Interviewer: The starting design is a nanobody against profilin-1 (pfn-1) from Caenorhabditis elegans.

Target sequence: MSGWNAYIDTMTAAAPSIKRCAIVGAADGSVWARTEADNVFKASEEELKTFVALFNDVTQVPAKGADIEGVHYVVPRTEESLIFGKKENTGFFAVKTKSAVLIAVYEGPNEVAAQVRKAVESMQTYLNNAGY

Starting nanobody: QVQLQESGGGLVQPGGSLRLSCAASGFTFSTYDMYWVRQAPEKGLEWVSTLSNTGSHKYYKDSVKGRFTVSRDNAKNTLYLQMNSLKPEDAAQYYCAKWYDFTTGSFGEFDSRGQGTQVTVSS

Predicted complex (target, then binder):
Amino acid sequence: MSGWNAYIDTMTAAAPSIKRCAIVGAADGSVWARTEADNVFKASEEELKTFVALFNDVTQVPAKGADIEGVHYVVPRTEESLIFGKKENTGFFAVKTKSAVLIAVYEGPNEVAAQVRKAVESMQTYLNNAGY
Amino acid sequence: QVQLQESGGGLVQPGGSLRLSCAASGFTFSTYDMYWVRQAPEKGLEWVSTLSNTGSHKYYKDSVKGRFTVSRDNAKNTLYLQMNSLKPEDAAQYYCAKWYDFTTGSFGEFDSRGQGTQVTVSS
């Protein structure tokens, strides 16, 4: 698990408006790595288990929204392996790989959100190509 | 059209300092995170620093931490890189960019960088 911290560092450097992020197991939501120091990603094990299960059928998520870190987000859109949640000037992008879900919580305007999406999708592609 | 114009490069001795500037136009500069990237001869692109849209979050490649400082002036649409204690390994063409893909080592498909400014460190 210690090697996964490098991917957290990469995502936050790639999109510095990410406030918190994590890499969790796709099957059970177990935390492989997360932001720690000044911005600890604080989602419970139970919440993460529920969250990653949303990827079993992303088409039903817009009707329900999504909860992460105890915050409820409207989900205006999903794609087969991506969930975008929005609440006021904050939001999240979550993407699924073969083995993991990458979650990035950000704050900022739509232009920043687009950069956050690019960062998480690039990492998604990288991990999938590496077998994860 | 998005335009980024780097300046401030030059020839310095080891231990010297340079301040790079990147003038931006054609987009709302203050709403974008910005990147400094460099390329030495016959080498790939190397990320140097990232700065959030407000300037509040700064990230650096380990080898430049403590020597380089990134900043921005959103009123002037300008990104800066203050480079102190320069080493021969810092010699490169320096680019400012609207995007840099850490996983591919590239600027992506669209106008995301300027022409660059050359930093040469005599050794």

How does it sit?

Designer: All structures and outcomes here are computed, not measured, and binding changes reflect how a predictive model rates each interface. Numbering is sequential along each chain, not by an antibody scheme.

The binder's CDR1 lies against target P109, E111 and Q115, while CDR2 gathers around target P16. CDR3 spans two helical stretches of the target, T10 to A14 and Q115 to Y126. Each step is compared with the baseline, the best design so far.

Interviewer: What does N53V do in the binder's CDR2?

Designer: It is expected to hurt. Asparagine rests against target V112, whereas the valine variant cannot be placed reliably. Valine's branch close to the backbone may suit this loop poorly.

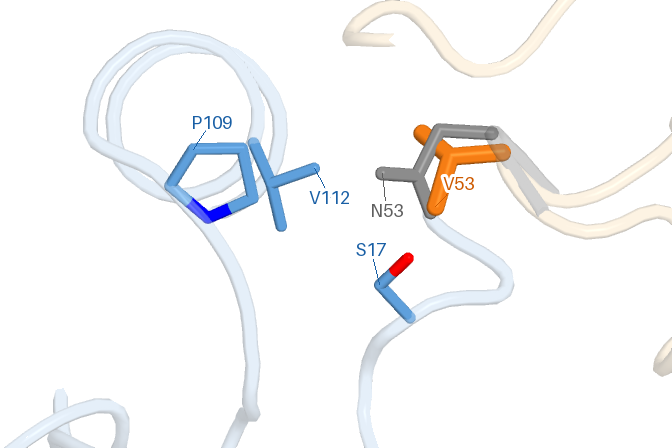
Binder edit N53V near target S17, P109 and V112, with the old side chain gray, the new one orange and target residues blue. Here and below, any dashes link polar atoms that lie close in one sampled model; the discussion ignores those that don't recur across predictions.

Interviewer: And F102I, in CDR3?

Designer: This edit is expected to help greatly, and it enters the baseline. Both side chains touch target T10, A13 and A14, so the contacts alone don't explain the gain. A compact aliphatic group may fit those small helical residues better than a broad ring.

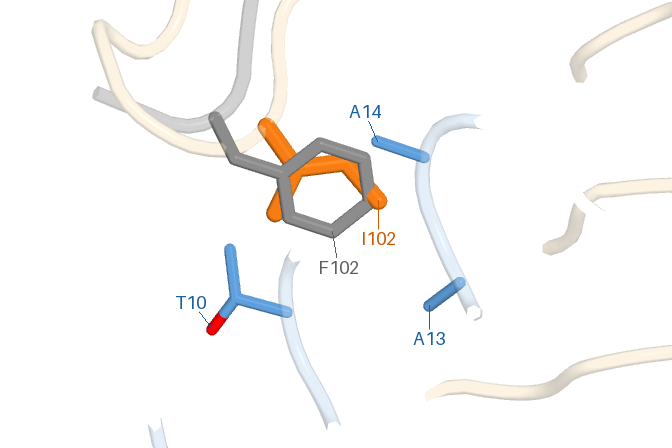
Binder edit F102I beside target T10, A13 and A14.

Interviewer: What about D33V with L51F?

Designer: The pair is expected to hurt badly, leaving no dependable pose. Binder D33 touches target P16 and Q115 and hydrogen-bonds to S17, which valine's side chain cannot do. Binder L51 only grazes target P16. Losing the polar bond is a plausible cause, but the edits aren't separated.

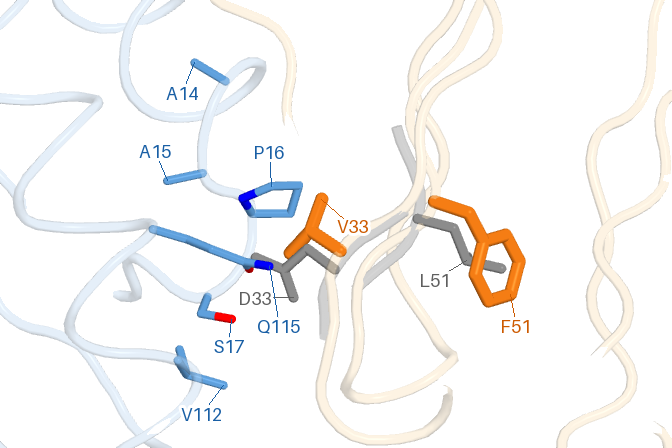
Binder edits D33V and L51F with target P16, S17 and Q115.

Interviewer: How do L51Q and I102L fare together?

Designer: They are expected to make little difference, so the baseline stays. Glutamine at 51 remains marginal to target P16. Leucine at 102 keeps target A13 and A14 but loses T10, suggesting that a similarly sized aliphatic group can serve.

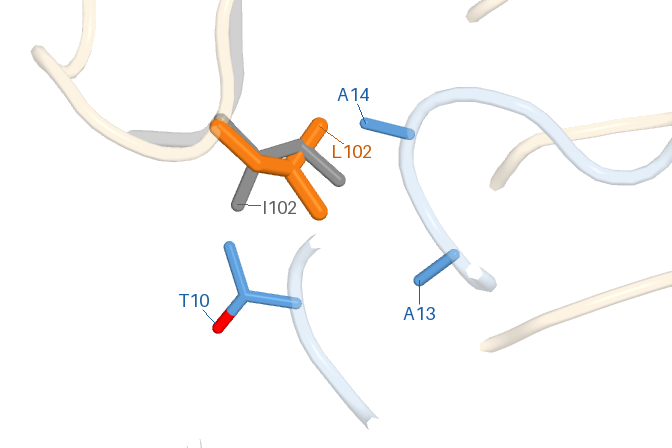
Binder edit I102L beside target T10, A13 and A14.

Interviewer: And L51I with H57N?

Designer: This step is expected to help, and both edits carry forward. Histidine only brushes target P16, while asparagine settles against it and hydrogen-bonds to its backbone. Binder N53 also gains a hydrogen bond to target S17. Position 51 stays peripheral, so N57 looks the likelier contributor, though neither edit is isolated.

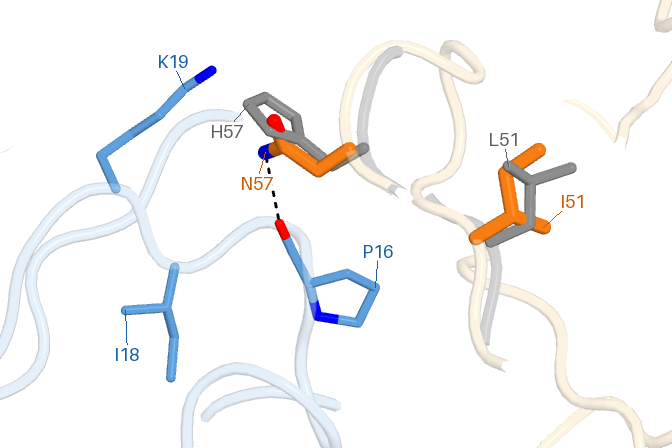
Binder edits H57N and L51I near target P16, I18 and K19.

Interviewer: What happens with T31I and N53V?

Designer: Together they are expected to hurt severely. In the baseline, binder T31 meets target P109 and E111, and binder N53 meets target S17 and V112. The variant's placement is too uncertain to read new contacts. Valine at 53 is unfavorable alone in the starting design, but I31 may share the blame.

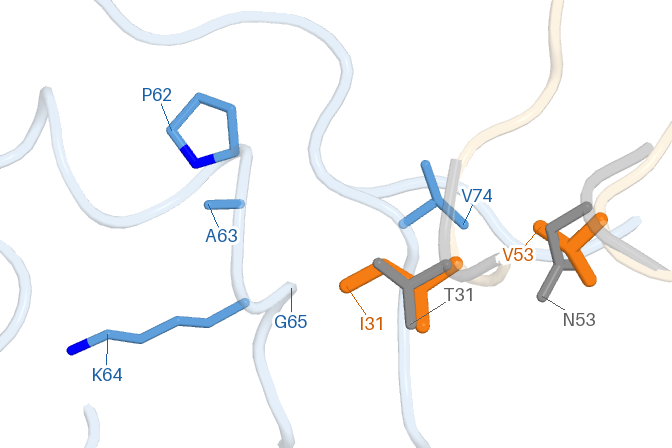
Binder edits T31I and N53V, with the old binder laid onto the new pose near target P62, K64 and V74.

Interviewer: Suppose those positions take T31K and N53Q?

Designer: Binding is expected to hold about level, and neither edit is kept. Lysine retains target P109 and E111, with no salt bridge predicted despite the glutamate's opposite charge. Glutamine keeps target V112 but loses the S17 bond. Binder D33 gains a bond to that serine's backbone, perhaps compensating.

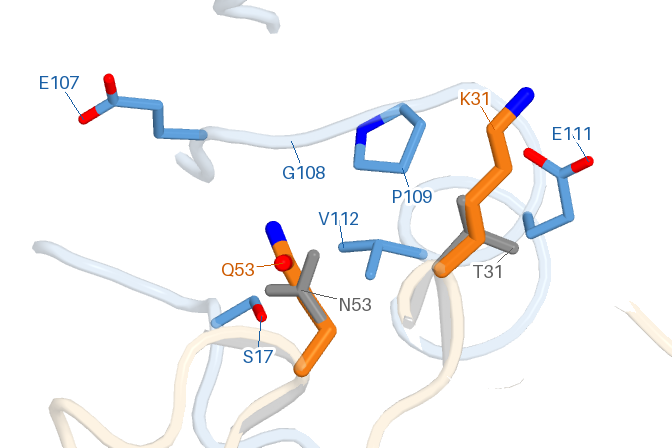
Binder edits N53Q and T31K with target S17, P109, E111 and V112.

Interviewer: What does K98F do in CDR3?

Designer: It is expected to hurt a great deal. Binder K98 hydrogen-bonds through its backbone to target Q115, and with phenylalanine no trustworthy pose emerges. That bond needs no lysine side chain, so the ring may instead disturb the loop's shape.

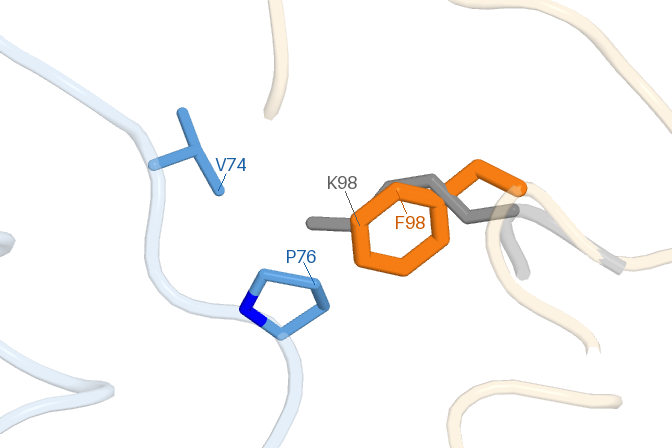
Binder edit K98F, with the old binder laid onto the new pose near target V74 and P76.

Interviewer: And I102A?

Designer: Shortening this side chain is expected to hurt sharply, and the docking becomes uncertain. Isoleucine covers target T10, A13 and A14, while alanine's lone methyl probably cannot fill that space.

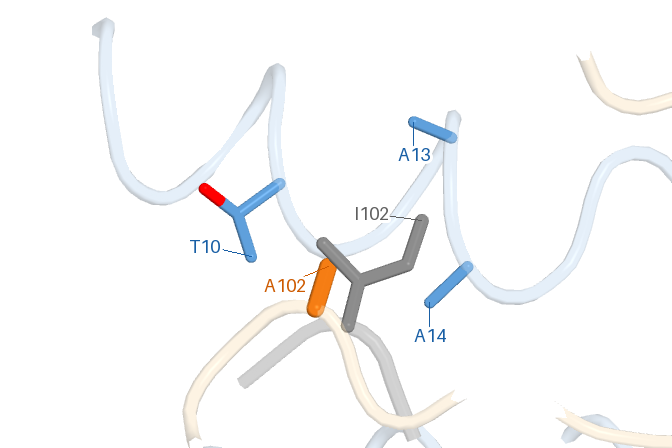
Binder edit I102A beside target T10, A13 and A14.

Interviewer: How about N53F?

Designer: Little change is expected, so the baseline stands. The ring lies across target S17, G108, P109 and V112, giving up asparagine's hydrogen bond. Binder D33 gains a bond to the backbone of target S17, and binder D111 forms a salt bridge with target K118. The gains may simply offset the loss.

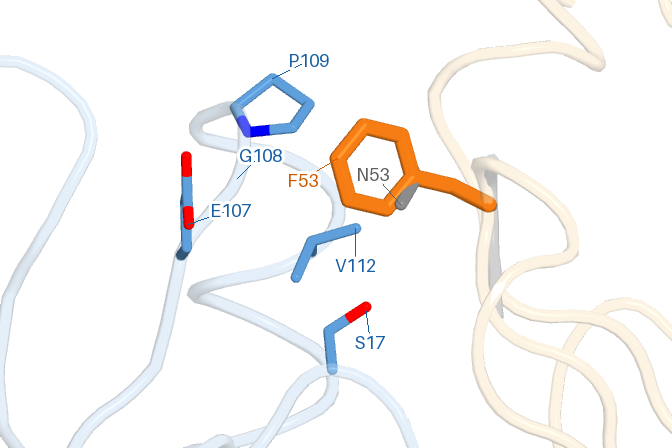
Binder edit N53F with target S17, G108, P109 and V112.

Interviewer: What comes of N53Y with T103F?

Designer: The combination is expected to help and becomes the baseline. Tyrosine loses the bond to target S17 but covers G108, P109 and V112, while binder D33 again bonds to the serine's backbone. At 103, threonine touches target S122 and Y126, and phenylalanine adds T10, M11 and M123, bridging both helices. Methionines are good nonpolar partners for a ring, though this step cannot apportion the credit.

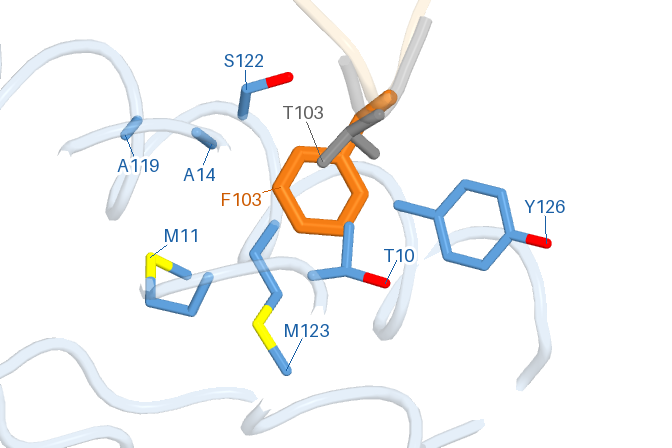
Binder edit T103F among target T10, M11, S122, M123 and Y126.

Interviewer: And Y32W, in CDR1?

Designer: It is expected to be roughly neutral and isn't kept. Either ring sits against target E111 and Q115. Binder T31 gains a hydrogen bond to target E111, and binder F110 reaches target K118, but binder F103 loses target M11 and Y126. That looks like an even trade.

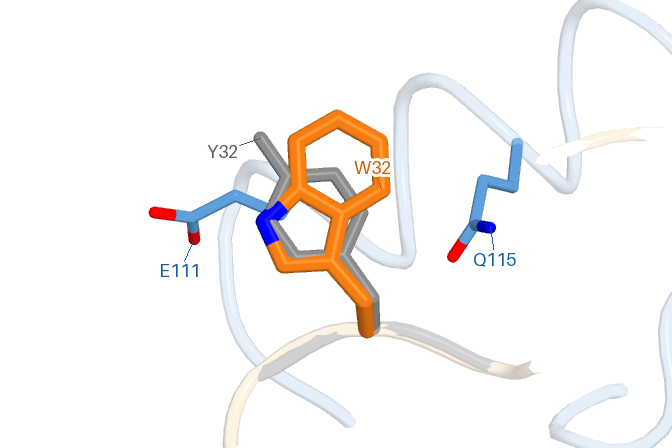
Binder edit Y32W beside target E111 and Q115.

Interviewer: What about Y35M?

Designer: Methionine here is expected to hurt. It touches target A14 but lacks tyrosine's hydrogen bond to that residue's backbone. Binder Y32 and W99 also lose target Q115, and binder F103 loses target M11, so the bond may steady the wider interface.

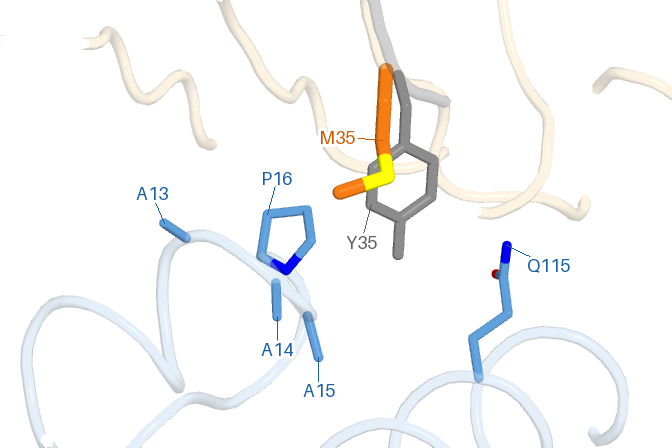
Binder edit Y35M near target A13, A14, P16 and Q115.

Interviewer: And F103V?

Designer: It is expected neither to help nor to hurt appreciably, so F103 stays. Valine keeps target S122, M123 and Y126 while giving up T10 and M11. This suggests that the reach across both helices is dispensable, and cautions against crediting the earlier gain to that ring alone.

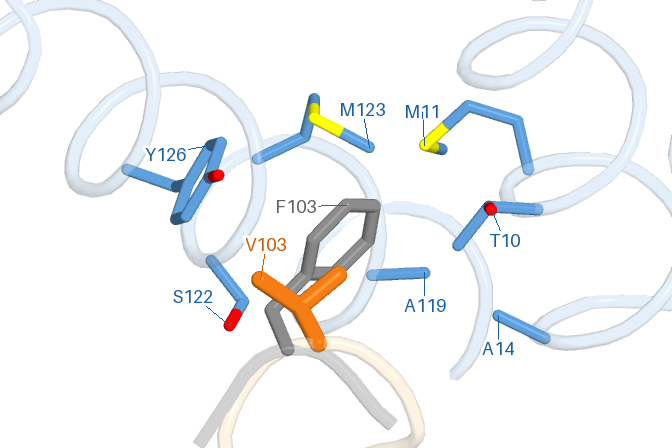
Binder edit F103V among target T10, M11, S122, M123 and Y126.

Interviewer: Which design comes out best overall?

Designer: The one carrying L51I, N53Y, H57N, F102I and T103F. It is predicted to bind far better than the start, with a confidently modelled interface.

Final sequence: QVQLQESGGGLVQPGGSLRLSCAASGFTFSTYDMYWVRQAPEKGLEWVSTISYTGSNKYYKDSVKGRFTVSRDNAKNTLYLQMNSLKPEDAAQYYCAKWYDIFTGSFGEFDSRGQGTQVTVSS

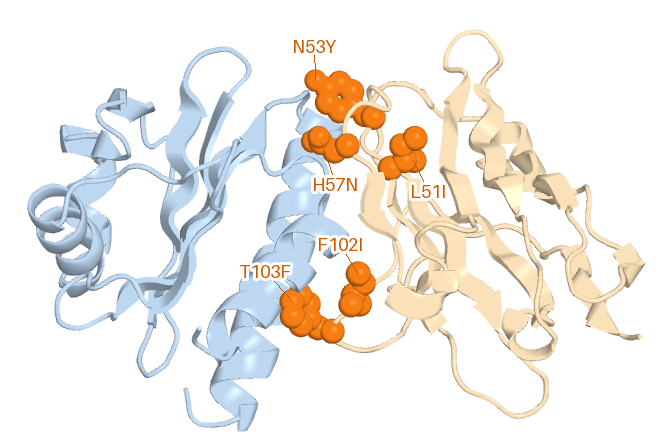
The whole final complex, with the target pale blue, the binder pale orange and side chains that differ from the start as orange spheres.

Interviewer: What does this target want from a binder?

Designer: The predictions most clearly favor a medium aliphatic side chain at binder 102, against target A13 and A14. At 103, either phenylalanine or valine suits target S122, M123 and Y126.

They also favor hydrogen bonds to the target's A14 to S17 stretch from binder Y35, D33 and N57, though evidence for the latter two comes from paired edits. Binder 53 accepts amides or aromatic rings beside target V112, and binder 32 takes tyrosine or tryptophan.

On the binder, the predictions argue against alanine or phenylalanine at 102, valine at 53, methionine at 35, phenylalanine in place of K98, and D33V combined with L51F.